# Side chains at the interface of a minibinder and a DUF222 protein

A tryptophan in a loop is the most distinctive residue of this site on a bacterial DUF222 domain-containing protein. From that hydrophobic patch, the site runs along a helical surface, past acidic residues, to a cluster of basic ones.

Target sequence: MSQTAPVAPSTDSVRAWYDQALVEDAMVYDITREAATVLSSLLLTRMSEATDDGAREHWAARRRLVKQQTKALDPADRAGLIAQQQAWVHEAQALTDLPLT

Starting binder, 87 residues: QSLAEALEEILKWLEAILARLAALIKDAEKKIKAGGKNVEDWKEVLAGLQAPFKTYQKHHAQTEKDYKRQERIERRRRENGGGPEEQ

A model of the two together, with the target as the first chain:
Amino acid sequence: MSQTAPVAPSTDSVRAWYDQALVEDAMVYDITREAATVLSSLLLTRMSEATDDGAREHWAARRRLVKQQTKALDPADRAGLIAQQQAWVHEAQALTDLPLT
Amino acid sequence: QSLAEALEEILKWLEAILARLAALIKDAEKKIKAGGKNVEDWKEVLAGLQAPFKTYQKHHAQTEKDYKRQERIERRRRENGGGPEEQ
């Protein structure tokens, strides 16, 4: 349910929470993979609605890169996981703000 | 912040993620039902959402168990005027 009450964690708030909270490395890894899948779904929407082959290939190529980056994730590299998650969340937000055309 | 309070915050965060993943799963299922040339890609997305959904459910279940245990310990200590470990 979309509500106005809960404040979604900001990038800085999420990082601070990871530093203070009892979040295991396995949870950080799963959260990072979730961010990749969310971004992949937004890119797929762009692919499916592209009217130009160049635009479609652009989104398809970006989606392939996200898949490669996901495979390269190191579950033991907590700092790297958080950094990748932040980058993917930022890109997903930018796509959400960009009009579909 | 007590340990029980920290665990409660983790539970709230997991519940928010589970709610978001559930919504995205429903959206992917809708796209698959509608069909079209990208249906196989949407099936891949659905599978990629369902796996972390199951993992977060497991983390939520374990965290809820830990929270309930810790909350009972801390409540008992407050009600008994603090056990030796709280003194």

The binder engages the target with two helices and the loop between them. The structures and binding effects described here are computed predictions, plausible perhaps, but not measurements. Each variant is compared with the template, meaning the best design up to that point.

## The helices around target Trp17, Asp30 and Ile31

Changing binder Thr55 to Lys, in helix 2, is predicted to be neutral. The threonine only grazes target Asp30, while the lysine lies against it and forms a salt bridge. The cost of desolvating and ordering a lysine may offset the attraction. The template keeps Thr55.

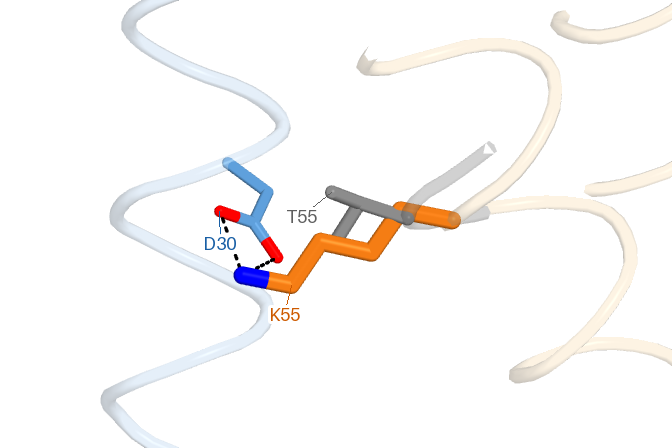
Binder Thr55 to Lys beside target Asp30, with the old side chain in gray, the new one in orange and target residues in blue. Each close-up shows one of several predicted models, with close polar atoms joined by dashes; only those that persist from model to model count as bonds in the text.

Trp13 to Phe in helix 1, together with Tyr56 to Phe in helix 2, gives a large predicted gain. Binder position 13 trades target Trp17 for Pro9 and stays on Ile31. Position 56 loses its hydrogen bond to the target's Ile31 backbone, but still covers Ile31 and Glu34 and adds Asp30. Smaller, less polar rings may settle better here, though neither change can be credited alone. Both enter the template.

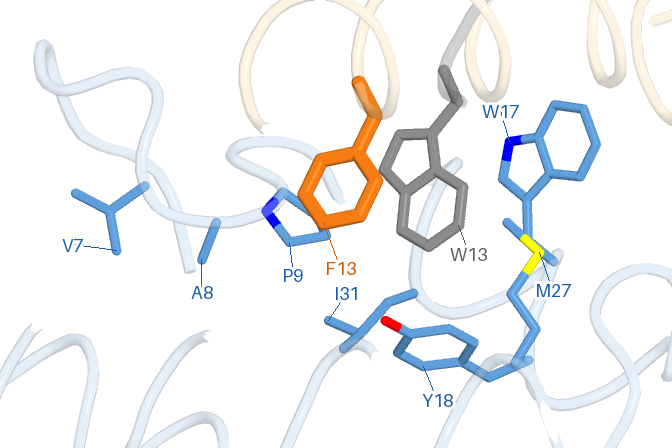
Binder Trp13 to Phe, with target residues including Pro9, Trp17 and Ile31.

With His59 changed to Phe in helix 2, predicted binding is much weaker. Either ring rests against target Met27, but only histidine hydrogen-bonds to Asp30. Binder Ile10 and Leu14 also lose contact with target Val23 and Met27, respectively. The position seems to need a polar group beside the carboxylate, and His59 stays.

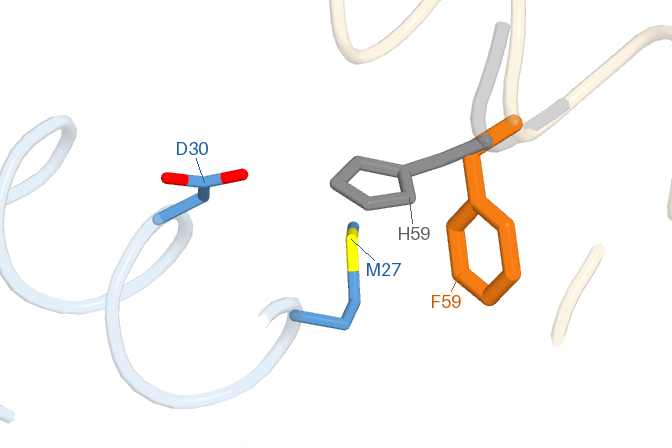
Binder His59 to Phe near target Met27 and Asp30.

A variant combining Glu5 to Trp and Glu9 to Val, both in helix 1, is far inferior by the score. Position 5 has no stable contact with the target in either form. Val9 leans on target Trp17, which Glu9 only brushes, while binder Ile10 loses target Val23. These small shifts do not explain so large a drop. Both glutamates are retained.

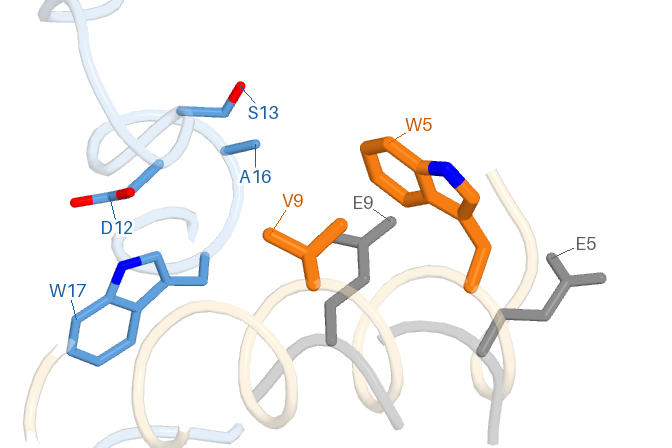
Binder Glu5 to Trp and Glu9 to Val, with target Asp12, Ser13, Ala16 and Trp17.

Arg20 to Asn, further along helix 1, leaves predicted binding about the same. In this template the arginine hydrogen-bonds to the target's Pro6 backbone and touches Val7 and Val38. Asparagine keeps only Val7, which suggests that the other interactions add little on balance. Arg20 remains.

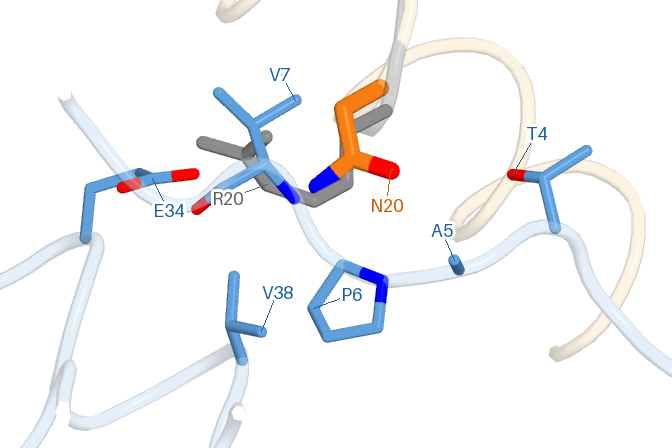
Binder Arg20 to Asn, with target residues including Pro6, Val7 and Val38.

Phe13 to Val is predicted to diminish binding. The ring reaches target Pro9 and Ile31, whereas valine meets Val14 instead. Binder Ile17 picks up target Ile31, but binder Leu14 loses target Met27, and binder Asn38 loses its hydrogen bond to target Ser48. A beta-branched side chain may sit poorly at this point in the helix. The change is dropped.

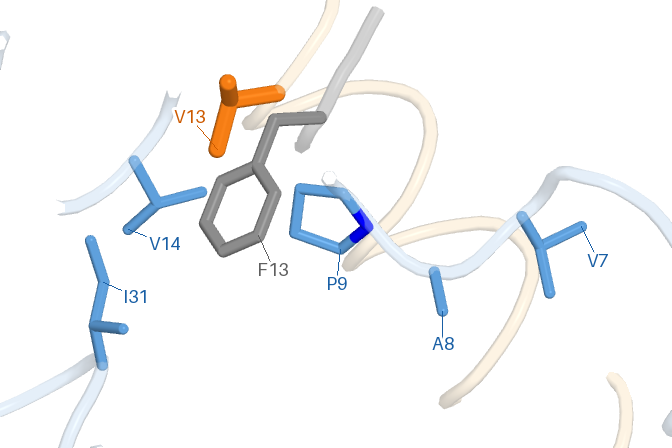
Binder Phe13 to Val, with target residues including Pro9, Val14 and Ile31.

## The connecting loop and the middle of the target helix

Asn38 to Asp, in the binder's loop, is predicted to boost binding. The hydrogen bond to target Ser48 survives, and the new carboxylate forms a salt bridge with target Arg56. Because the two side chains have nearly the same shape, complementary charge is the likely reason. Asp38 is carried forward.

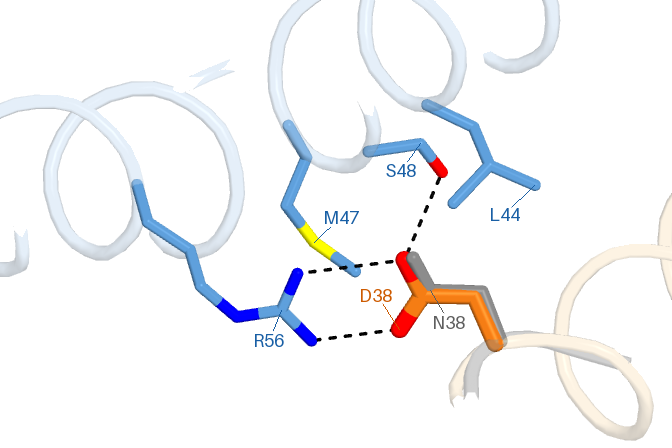
Binder Asn38 to Asp among target Leu44, Met47, Ser48 and Arg56.

Pairing Arg20 to Leu in helix 1 with Val45 to Leu in helix 2 makes no clear difference by the score. Leu20 stays against target Val7 and Val38 but gives up Ala8 and the salt bridge that arginine makes with Glu34 in this template. Leu45 keeps target Ser41 and loses Leu44. The changes may each be minor or may cancel, and the template is unchanged.

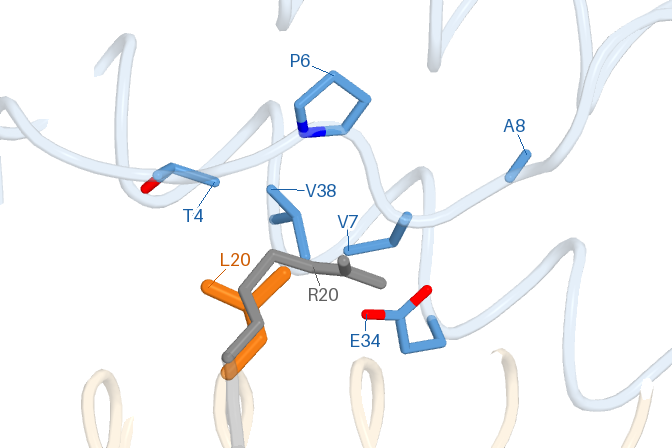
Binder Arg20 to Leu, with target residues including Val7, Glu34 and Val38.

Pro52 to Gln, within helix 2, brings a predicted gain. Proline has no lasting contact with the target. Glutamine lies along target Glu34 and Thr37, hydrogen-bonding to Thr37 and to the backbone of Arg33. Both these bonds and the removal of a helix-straining proline plausibly help, although binder Val45 loses its packing and binder Glu44 its salt bridge to target Arg63. Gln52 joins the template.

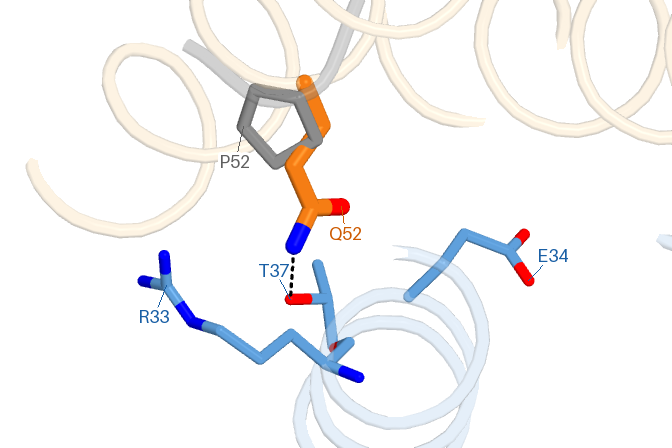
Binder Pro52 to Gln beside target Arg33, Glu34 and Thr37.

## The hydrophobic patch and the charged surfaces beyond it

Ile10 to Val in helix 1, with Lys37 to Arg in the loop, is predicted to be neutral. The shorter valine retains target Trp17 and Val23 while losing Leu22. Arg37, like the lysine, puts a positive charge against target Arg56, so any repulsion presumably persists. Neither conservative change is kept.

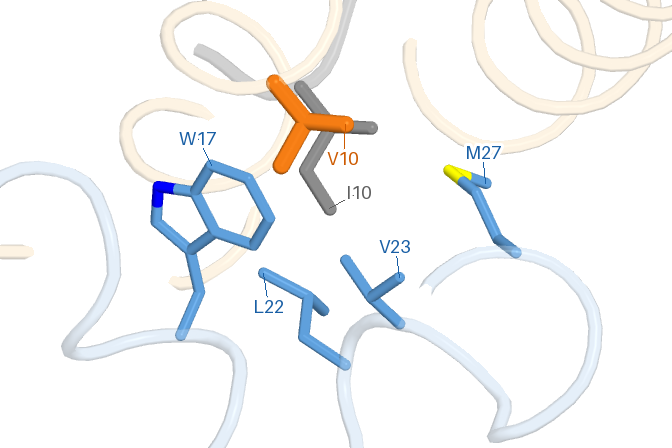
Binder Ile10 to Val, with target Trp17, Leu22, Val23 and Met27.

Combining Asp38 to Leu with Phe56 to Arg produces a large predicted loss. Leu38 touches target Leu44, Met47 and Ser48, but cannot hydrogen-bond to Ser48 or pair with the target's Arg56. The binder's new arginine forms salt bridges with target Asp30 and Glu34, yet abandons Ile31. Lost polar anchoring in the loop, lost hydrophobic cover on the helix, or both could be responsible. Asp38 and Phe56 stay.

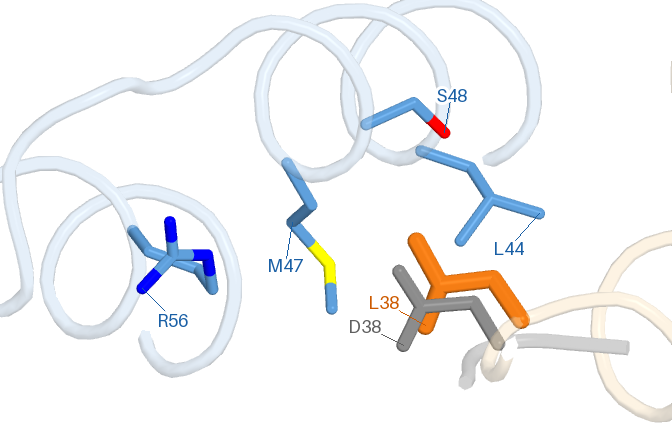
Binder Asp38 to Leu among target Leu44, Met47, Ser48 and Arg56.

The variant with Phe13 to Leu and Thr55 to Asn is level with the template by the score. Phe13 here contacts target Val14, Trp17 and Ile31, while leucine merely skims Ile31. Asn55 replaces threonine's packing against target Asp30 with a hydrogen bond. Either that bond compensates or the ring's contacts are dispensable. Neither change is adopted.

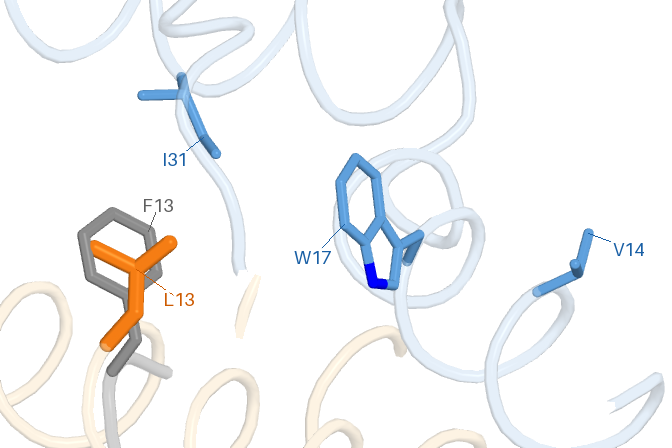
Binder Phe13 to Leu near target Val14, Trp17 and Ile31.

Changing Ile10 to Tyr has little predicted effect. Tyrosine holds on to target Trp17 and Val23 and exchanges Leu22 for Met27. Meanwhile, binder Leu7 takes over from binder Leu3 against target Leu22. The patch appears able to accommodate a larger side chain without rewarding it, and Ile10 remains.

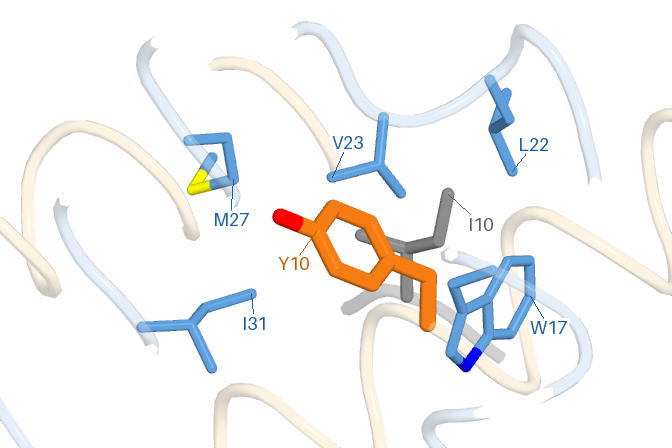
Binder Ile10 to Tyr, with target Trp17, Leu22, Val23, Met27 and Ile31.

Ile10 to Met plus Leu21 to Tyr, both in helix 1, is predicted to be strongly deleterious. Methionine leaves target Trp17, Leu22 and Val23 for Met27. Tyr21 keeps target Glu34 and adds Val38, while neighboring binder Arg20 loses its salt bridge to Glu34. Withdrawal from the target's loop is a plausible cause, since valine and tyrosine at position 10 both stay on it, but crowding by Tyr21 could also contribute. The pair is set aside.

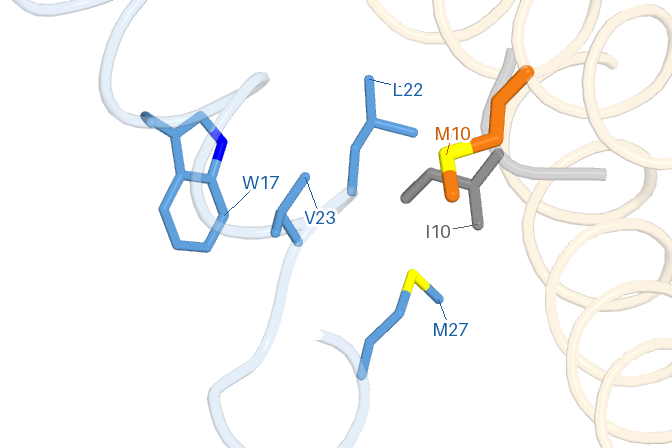
Binder Ile10 to Met, with target Trp17, Leu22, Val23 and Met27.

With Phe13 to Asn and Val45 to Leu together, predicted binding is stronger. Asn13 keeps target Trp17 but releases Val14 and Ile31. Leu45 settles against target Ser41, which valine only grazes in this template. Binder Leu7 and Ile10 also gain contact with target Leu22 and Gln20, respectively, so helix 1 may seat better. Leu45 also appears in an earlier neutral pair, but with a different partner and template, so the credit cannot be assigned. Both changes are carried forward.

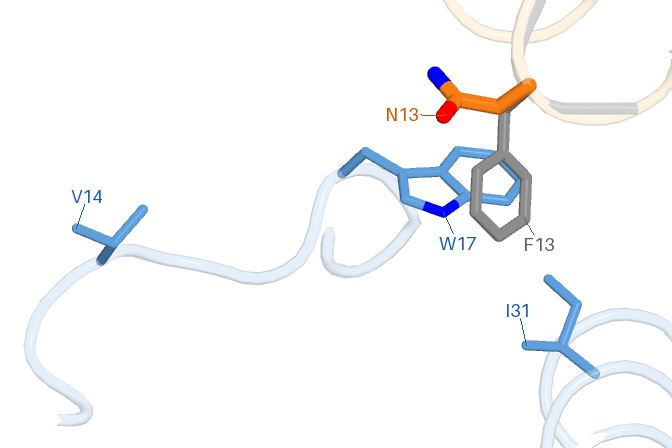
Binder Phe13 to Asn near target Val14, Trp17 and Ile31.

## The rim near target Glu49 and Lys67

Lys31 to Arg, late in helix 1, yields neither a predicted gain nor a loss. Lysine makes only glancing contact with target Thr45, whereas arginine forms a salt bridge with target Glu49. Water probably competes well with an ion pair at the edge of the interface. The template keeps Lys31.

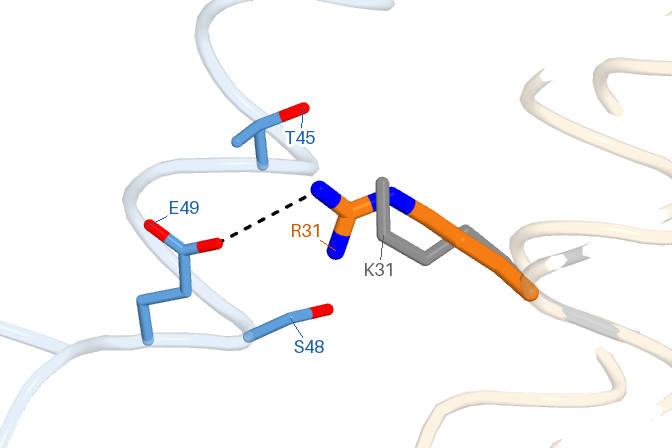
Binder Lys31 to Arg beside target Thr45, Ser48 and Glu49.

After the change of Glu44 to Asp in helix 2, predicted binding is essentially unchanged. Glutamate reaches target Lys67 for a salt bridge, while the shorter aspartate finds no consistent partner. That bridge therefore seems to contribute little. Glu44 stays.

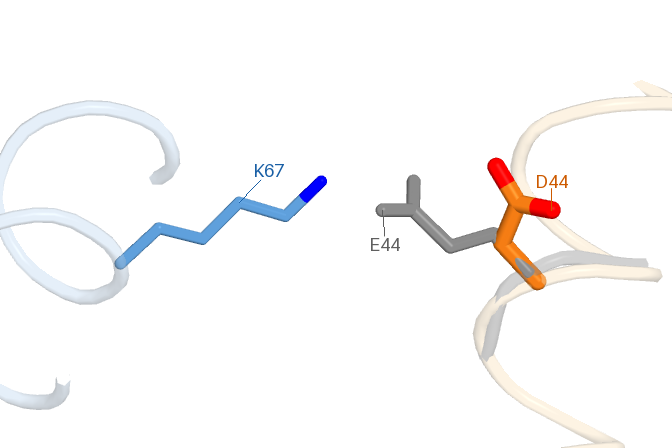
Binder Glu44 to Asp, with target Lys67.

## The whole interface

The best design of the series differs from the start by Trp13 to Asn, Asn38 to Asp, Val45 to Leu, Pro52 to Gln and Tyr56 to Phe. It is far superior to the start by the score, and its interface is predicted with confidence.

Final sequence: QSLAEALEEILKNLEAILARLAALIKDAEKKIKAGGKDVEDWKELLAGLQAQFKTFQKHHAQTEKDYKRQERIERRRRENGGGPEEQ

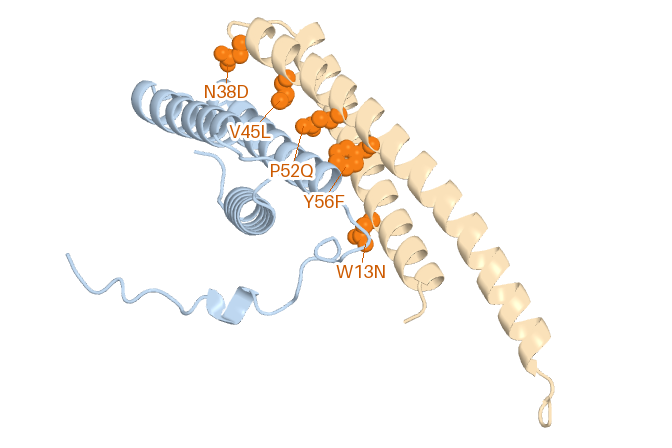
The final complex, with the target in pale blue, the binder in pale orange and the side chains that differ from the start as orange spheres.

On helix 2, the predictions favor a hydrogen-bonding glutamine at binder position 52, facing target Arg33 and Thr37, and a histidine at 59 that can both cover target Met27 and bond to Asp30. Between them they favor phenylalanine at 56 over target Ile31, though that evidence comes from paired changes. In the loop, they favor a short acidic side chain at 38 for target Ser48 and Arg56.

On helix 1, the favored designs keep a hydrophobic side chain at position 10 against target Trp17 and Val23. Position 13 need not be aromatic, since asparagine does well there alongside Leu45, but valine is disfavored. Salt bridges from binder positions 31, 44 and 55 make little predicted difference.

The predictions argue against proline at 52 and phenylalanine at 59. They also disfavor three binder combinations: Trp5 with Val9, Leu38 with Arg56, and Met10 with Tyr21. Overall, they favor keeping the target's hydrophobic residues covered while giving its Asp30, Thr37 and Ser48 well-placed polar partners.